# Side-chain replacements in a nanobody against LolD 1

The target is lipoprotein-releasing system ATP-binding protein LolD 1 from Rhodopseudomonas palustris: MADVLKLDGIRKSYNVGTPVETEVLHGIDLTMQRGDFLALMGPSGSGKSTLLNIIGLLDRPTGGRLLINGEDTGQLSDSALTHLRGHAIGFVFQYHYLISAFTARENVMMPMLVDRGRPDAAMEKRADELLDRVGLSRWRNNSATNMSGGQQQRVAVARALAMDPDLVLADEPTGNLDTKSANDVFELMRQINRERGTTFLLVTHNDDLAERCDRIVRVVDGKIAG

The starting binder is a nanobody (VHH) of 124 residues: EVQLLESGGGEVQPGGSLRLSCAASGFTFSKKWMSWYRQAPGKQREWVSTISNKKFGLYAESVKGRFTISRDNAKNTLYLQMSSLRAEDTAVYYCATMKYNSPYDHFPEGIKYWGQGTLVTVKP

In silico complex, binder last:
Amino acid sequence: MADVLKLDGIRKSYNVGTPVETEVLHGIDLTMQRGDFLALMGPSGSGKSTLLNIIGLLDRPTGGRLLINGEDTGQLSDSALTHLRGHAIGFVFQYHYLISAFTARENVMMPMLVDRGRPDAAMEKRADELLDRVGLSRWRNNSATNMSGGQQQRVAVARALAMDPDLVLADEPTGNLDTKSANDVFELMRQINRERGTTFLLVTHNDDLAERCDRIVRVVDGKIAG
Amino acid sequence: EVQLLESGGGEVQPGGSLRLSCAASGFTFSKKWMSWYRQAPGKQREWVSTISNKKFGLYAESVKGRFTISRDNAKNTLYLQMSSLRAEDTAVYYCATMKYNSPYDHFPEGIKYWGQGTLVTVKP
């Protein structure tokens, strides 16, 4: 059984070496196995966003170790880290961040285009398969602006899966959606997890959604709350 | 410091051609996706074209087939070859680069660096 994610004593400080130096994360330990569907919760100012950025390889910790599939990310060059981020981690953001000039298919292809630099038939086929999986086969040629907020977020879920990541990070993925659409998108992600074994870390403040995950991890004042 | 400097704008008759250039400095040009945008008088700035770090070009529907984006990584220069120009192509054209090279790096916020622009006028 392989750990997809391991945080070992993760610390994060800002303004290090200045009079305003502030430690935000105070030694975080967290482990995720393949197939986990985990909720990360905490109040505003708890360090949740800082932690998510570190897990997503968007920021480096100031202490501790972060391992992705057993690889210590602290040992990677910036180039290697960028490569790992593009291959191992899929993102679903609160705002979908679709490219408005692109179709749903083209948006789903973007991670592959960034990696490979050129489209090919295999990328198009993969994008179509992913759009089918999220229930959007009929909308694959629609512009992002000609889709509902719920549909746009489903495209973002499909895009997050494009590179077959080891871990999907979903940062408040339903926070801009009405209740019905929010439940539909949550159930989509849960279904993908159950059917494909995709590992999800869901950052949310919604207690009802968190209770439907396999585990809840709470962050309070830069620590995991027991 | 990131700098983007556009040139090659001017007046042209309908059906004519122009080639815009954008000289880039202050970053690793060959690793960045580069874009052209334009802003017509009284209108919002709109996307025209983007070229990947591996020279794959993407185009807005309004310019597809008429404009060709290209890059010379040895000279740190981005180009836009415009042909079959129409009155609606009249605009200030801007060179831009994304802050991040990955769709997962907050790319709606990723066009952070802009040039000063070069004016293209297609005579009525």

The site combines helical target residues, including M110, L113 and V114, with loop residues between F93 and F102 and from G117 to P119. Numbering runs sequentially along each chain rather than by an antibody scheme.

All structures and outcomes here are computed predictions, unverified by measurement. Each variant is built on and compared with the reference, the best design so far, which is initially the starting binder.

## The CDR2 and CDR3 loops

Is Y104F, in CDR3, likely to reinforce the interaction with the target?

Prediction: No, it likely stays as poor as before. The ring loses its hydroxyl, but neither the reference nor the variant has a reliable position on the target, so their contacts cannot be compared.

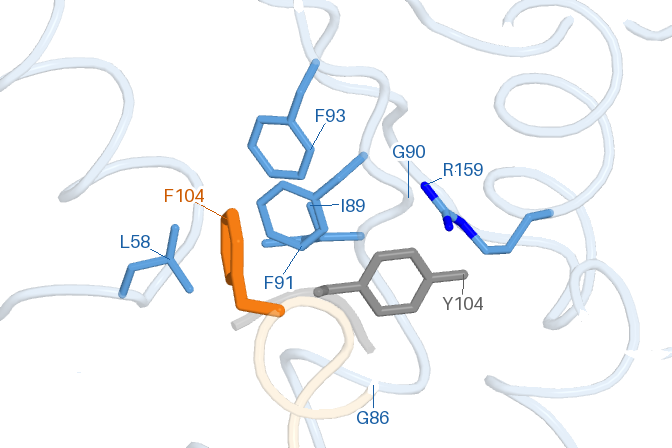
Y104F, with the old side chain gray, the new one orange and target residues, including F91, F93 and R159, blue. The close-ups each come from a single predicted structure, whose polar contacts are dashed; the description keeps to bonds found in a majority of the models.

Does F56L/N101F rate as positive, negative or null for affinity?

Prediction: Null, most likely. CDR2 loses an aromatic ring while CDR3 gains one in place of an amide, and the binder's placement remains uncertain.

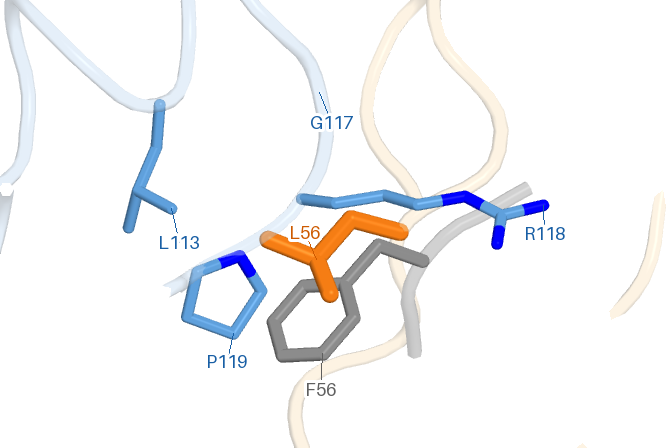
F56L with target L113, G117, R118 and P119.

Does the K54W variant gain or lose affinity relative to the reference?

Prediction: Neither; expected affinity is equally poor. Exchanging a positive charge in CDR2 for a large indole yields no dependable binding mode.

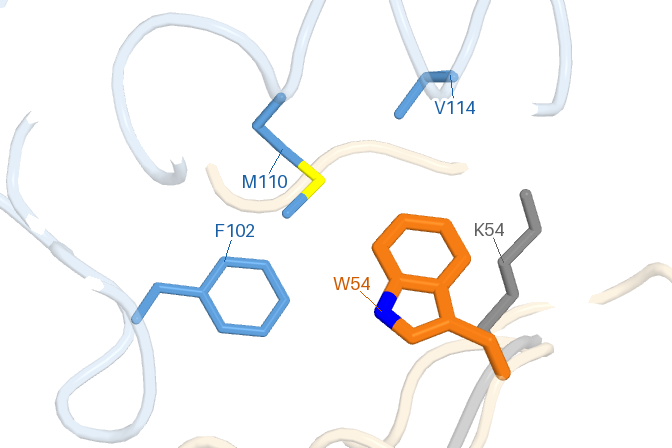
K54W, with the old binder laid onto the new pose, beside target F102, M110 and V114.

Is the binder improved by P103F?

Prediction: It appears not; it fares just as poorly. Phenylalanine lifts proline's backbone restraint in CDR3 and adds hydrophobic surface, but no clear interface emerges.

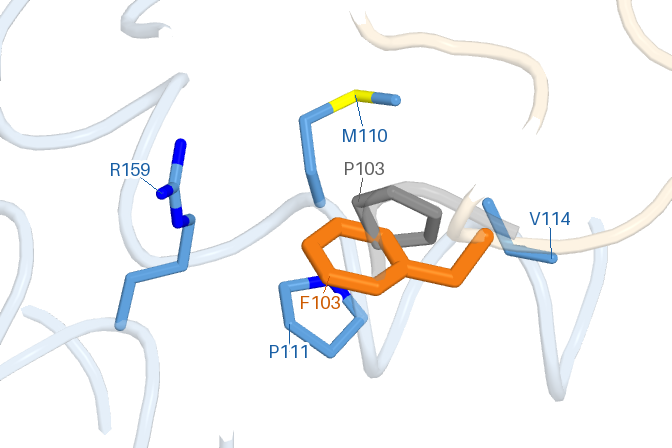
P103F with target M110, P111, V114 and R159.

Should I prioritize F107D when choosing which binders to make?

Prediction: There is no particular reason to; modelled binding is unchanged. With either a ring or a carboxylate at this CDR3 position, the complex is ill defined.

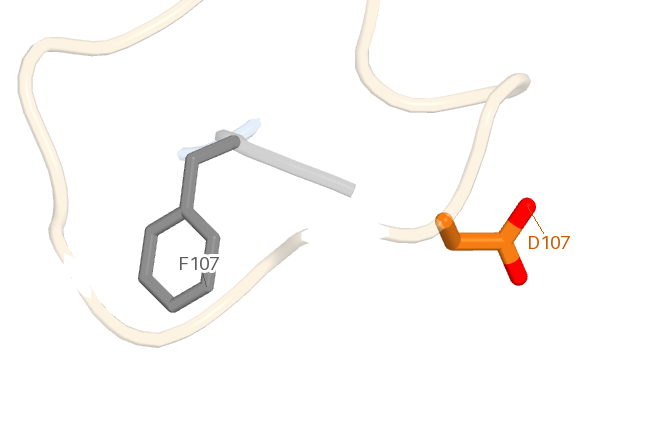
F107D, with the old binder laid onto the new pose and no target residue near enough to draw.

Is F56L alone likely to reinforce the interaction?

Prediction: No, it is likely left as is. Leucine in CDR2 fails to settle the binder on the target, just as it does alongside N101F.

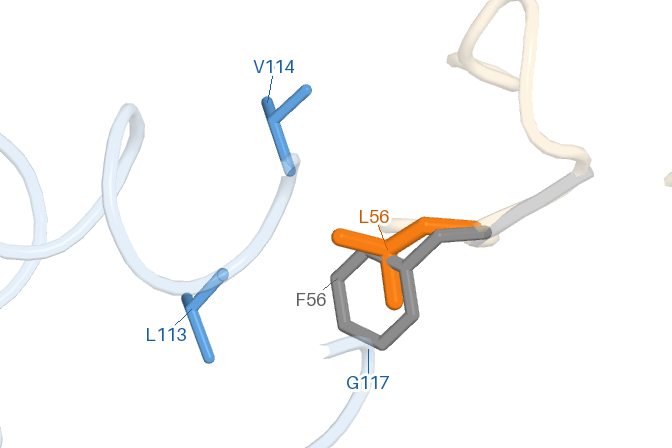
F56L, with the old binder overlaid on the new pose, beside target L113, V114 and G117.

Is P103T positive, negative or null for affinity?

Prediction: Null, most likely. Small, polar threonine defines the interface no better than phenylalanine does, and the starting binder remains the reference. Ties against such a poor reference say little about what a well-seated binder would tolerate.

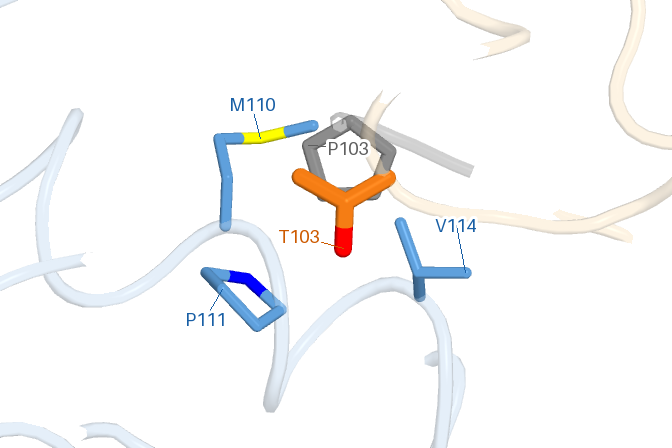
P103T with target M110, P111 and V114.

Does the G110F variant gain or lose affinity?

Prediction: It gains modelled affinity. The binder now adopts a credible pose, with F110 of CDR3 resting against target F93 and Y97. Glycine has no side chain to offer these aromatic residues, so the new ring plausibly supplies an anchor, and it may also make the loop less flexible. G110F is carried forward in the reference.

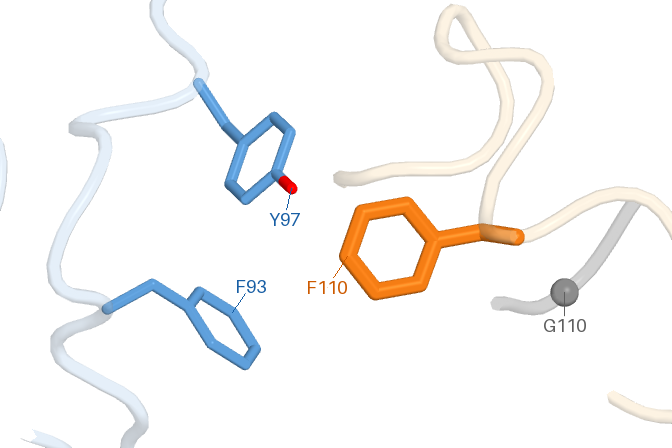
G110F, with the old binder overlaid on the new pose, beside target F93 and Y97.

## CDR1 and the target helix

Is the binder improved by W33A?

Prediction: It appears not; computed binding worsens sharply. In the reference, W33 of CDR1 lies against target L113 and V114, and with alanine the binder has no reliable placement. A methyl group probably cannot cover these hydrophobic helix residues as the broad indole does. W33 stays.

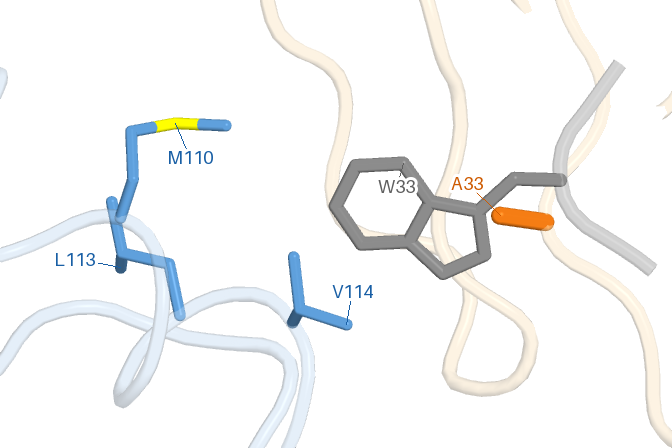
W33A with target M110, L113 and V114.

## CDR3, CDR2 and the target loops

Should I prioritize S102M/F107I?

Prediction: No, deprioritize it; predicted binding falls. In CDR3, S102 only grazes target V114, whereas M102 reaches target L58 and R85. Binder F107 meets target Y97 and L98, but I107 keeps only Y97.

Elsewhere, binder K64 gains packing and a hydrogen bond at target A101, the bond going to its backbone, and binder Y100 meets target D78. Binder F110, however, loses target Y97. The new contacts seem not to repay the disturbance around that tyrosine, although neither replacement can be blamed alone. Neither is kept.

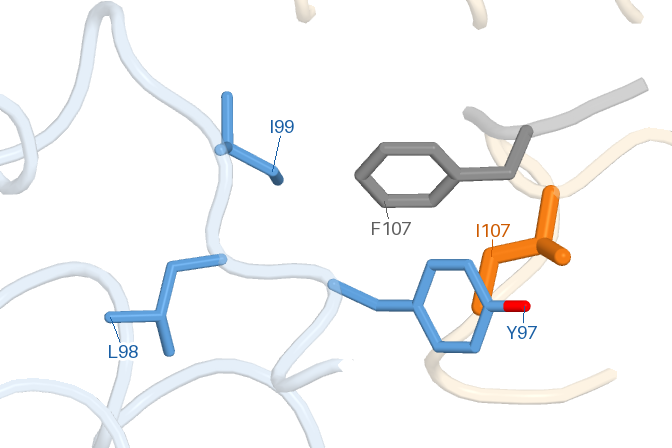
F107I with target Y97, L98 and I99.

Is E109I likely to reinforce the interaction?

Prediction: No, it is likely undermined severely. E109 of CDR3 leans on target Y97, while the isoleucine variant has no trustworthy pose. That contact alone does not explain so large a loss; a branched, uncharged residue may disturb the shape or solvation of the loop. E109 stays.

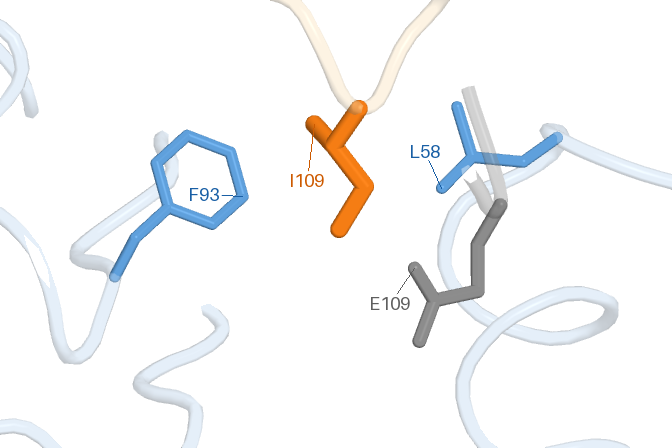
E109I, with the old binder laid onto the new pose, beside target L58 and F93.

Does F56Y/D105F rate as positive, negative or null for affinity?

Prediction: Strongly positive, most likely. In CDR2, Y56 touches target L113, R118 and P119, just as F56 does. In CDR3, D105 has no steady partner, whereas F105 nestles against target I99 and M110.

The surrounding loop also adjusts. Binder H106 gains a hydrogen bond to the backbone of target Y97, binder Y104 trades target F91 and R159 for Y97, and binder F107 trades target L98 for Y95. Offering a ring instead of a charge to a hydrophobic patch is a plausible explanation, but no variant separates the two replacements. Both join G110F in the reference.

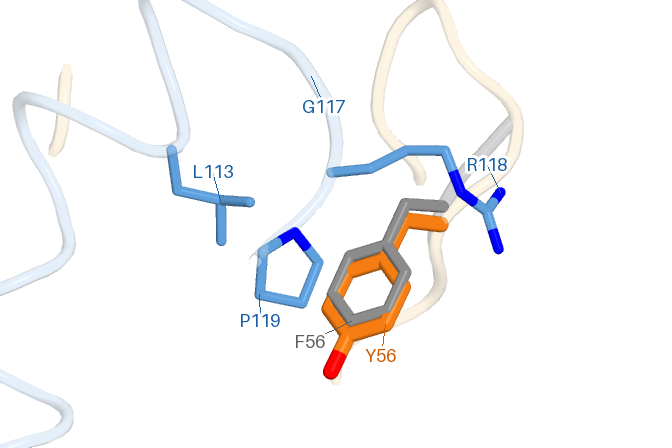
F56Y with target L113, G117, R118 and P119.

Does the F107V variant gain or lose affinity against this reference?

Prediction: It gains a little predicted affinity. Binder F107 contacts target Y95 and Y97, and valine retains only Y97. The contacts do not explain the gain, though they suggest that a large ring is dispensable here. The earlier loss with similar isoleucine involves S102M and a different reference, so it is no contradiction. F107V is carried forward.

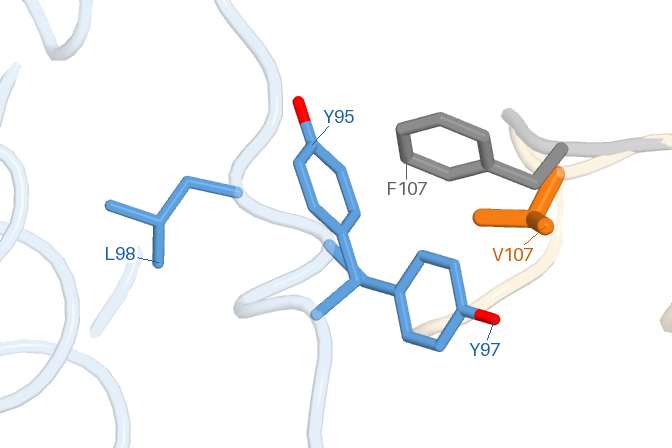
F107V with target Y95, Y97 and L98.

Is the binder improved by K54E/K55S?

Prediction: It appears not; little changes. In CDR2, E54 keeps the packing that K54 has with target G117 and R118, along with the backbone hydrogen bond to R118. Binder position 55 merely brushes R118 either way. An acid near an arginine might seem attractive, but a backbone bond needs no particular charge, which may explain the indifference. The reference keeps both lysines.

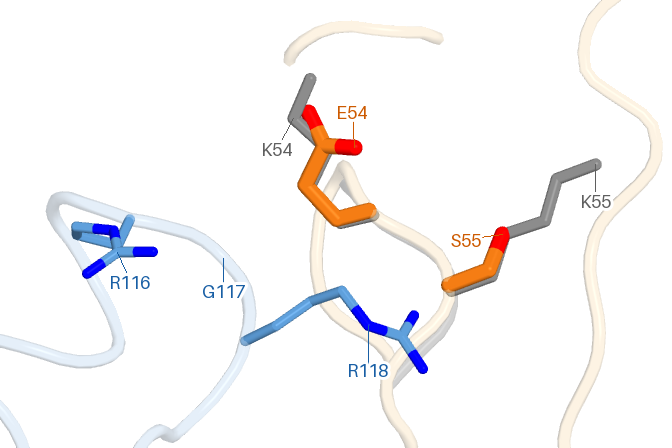
K54E/K55S with target R116, G117 and R118.

Should H106L/F110K be a priority to make?

Prediction: No; expected binding falls steeply. Binder H106 hydrogen-bonds to the backbone of target Y97 and touches L98 and I99, while L106 keeps only I99. Binder K110 still reaches target Y97 but lacks the ring's contact with F93.

Nearby, binder Y104 loses target Y97, and binder F105 loses target I99 and M110. New contacts from binder W33 and L58 to target M110, and from binder W47 to target A101, do not compensate. Removing a hydrogen-bonding side chain and an aromatic anchor together probably loosens CDR3, though the share of each is unknown. The reference stands.

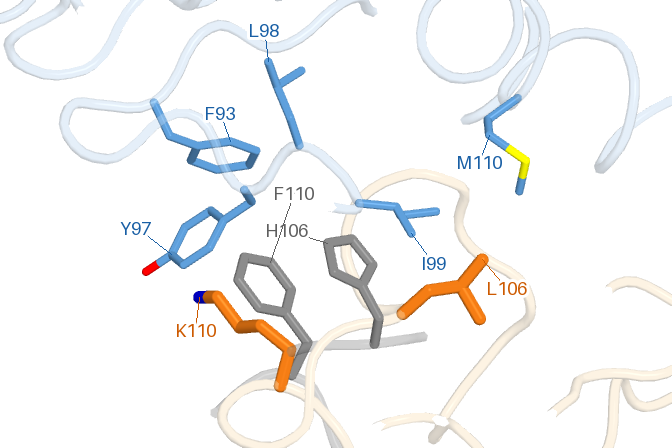
H106L/F110K with target F93, Y97, L98, I99 and M110.

Is Y59F likely to reinforce the interaction?

Prediction: No, it is likely left about as is. Either ring at this CDR2 position only skims target F102, so the hydroxyl seems to matter little. Binder Y100 gains target L58, while binder W47 loses target F102 and binder H106 loses target L98, with no clear net effect. Y59 stays.

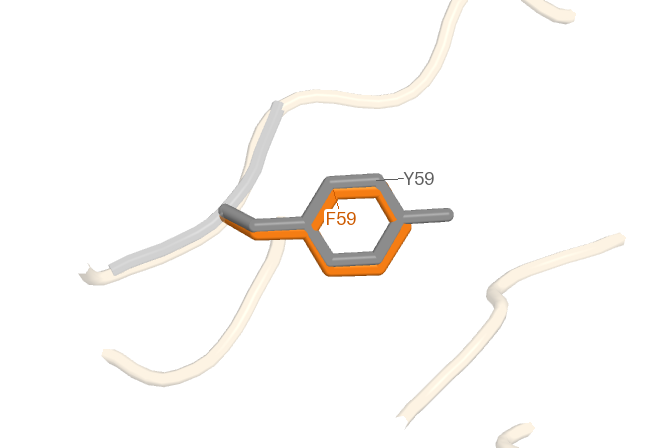
Y59F, with no target residue near enough to draw.

## The whole interface

The best design overall carries F56Y/D105F/F107V/G110F. It ranks far above the start, with a confidently predicted interface.

Its sequence is: EVQLLESGGGEVQPGGSLRLSCAASGFTFSKKWMSWYRQAPGKQREWVSTISNKKYGLYAESVKGRFTISRDNAKNTLYLQMSSLRAEDTAVYYCATMKYNSPYFHVPEFIKYWGQGTLVTVKP

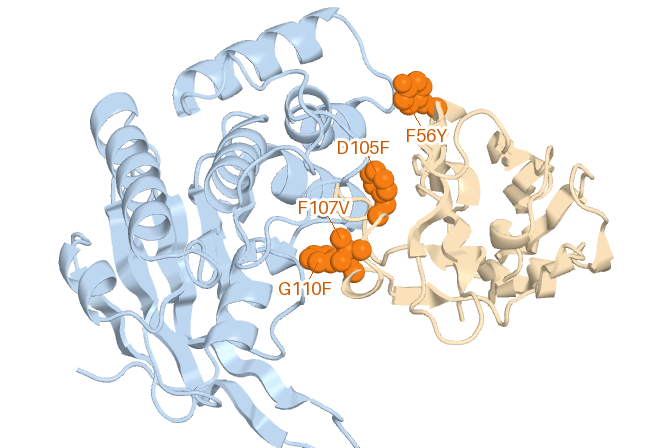
The final complex, with the target pale blue, the binder pale orange and side chains that differ from the start as orange spheres.

The predictions favor a binder that covers this target's hydrophobic patches with rings. In CDR3, that means F110 against target F93 and Y97, F105 against target I99 and M110, and H106 bonding to the backbone of target Y97. In CDR1 and CDR2, it means bulky W33 over target L113 and V114 and aromatic Y56 beside target L113, R118 and P119. The evidence for Y56, F105 and H106 comes from paired replacements.

Binder P103, Y104, W47 and L58 extend the modelled packing, although none is varied in a well-seated binder. Valine suffices at binder position 107, while positions 54, 55 and 59 tolerate K54E/K55S and Y59F without benefit.

The predictions disfavor shrinking W33 to alanine, leaving glycine at 110, exchanging E109 for isoleucine, and the pairs S102M/F107I and H106L/F110K. They favor added hydrophobic surface where it meets a matching patch and preserves the hold of CDR3 around target Y97.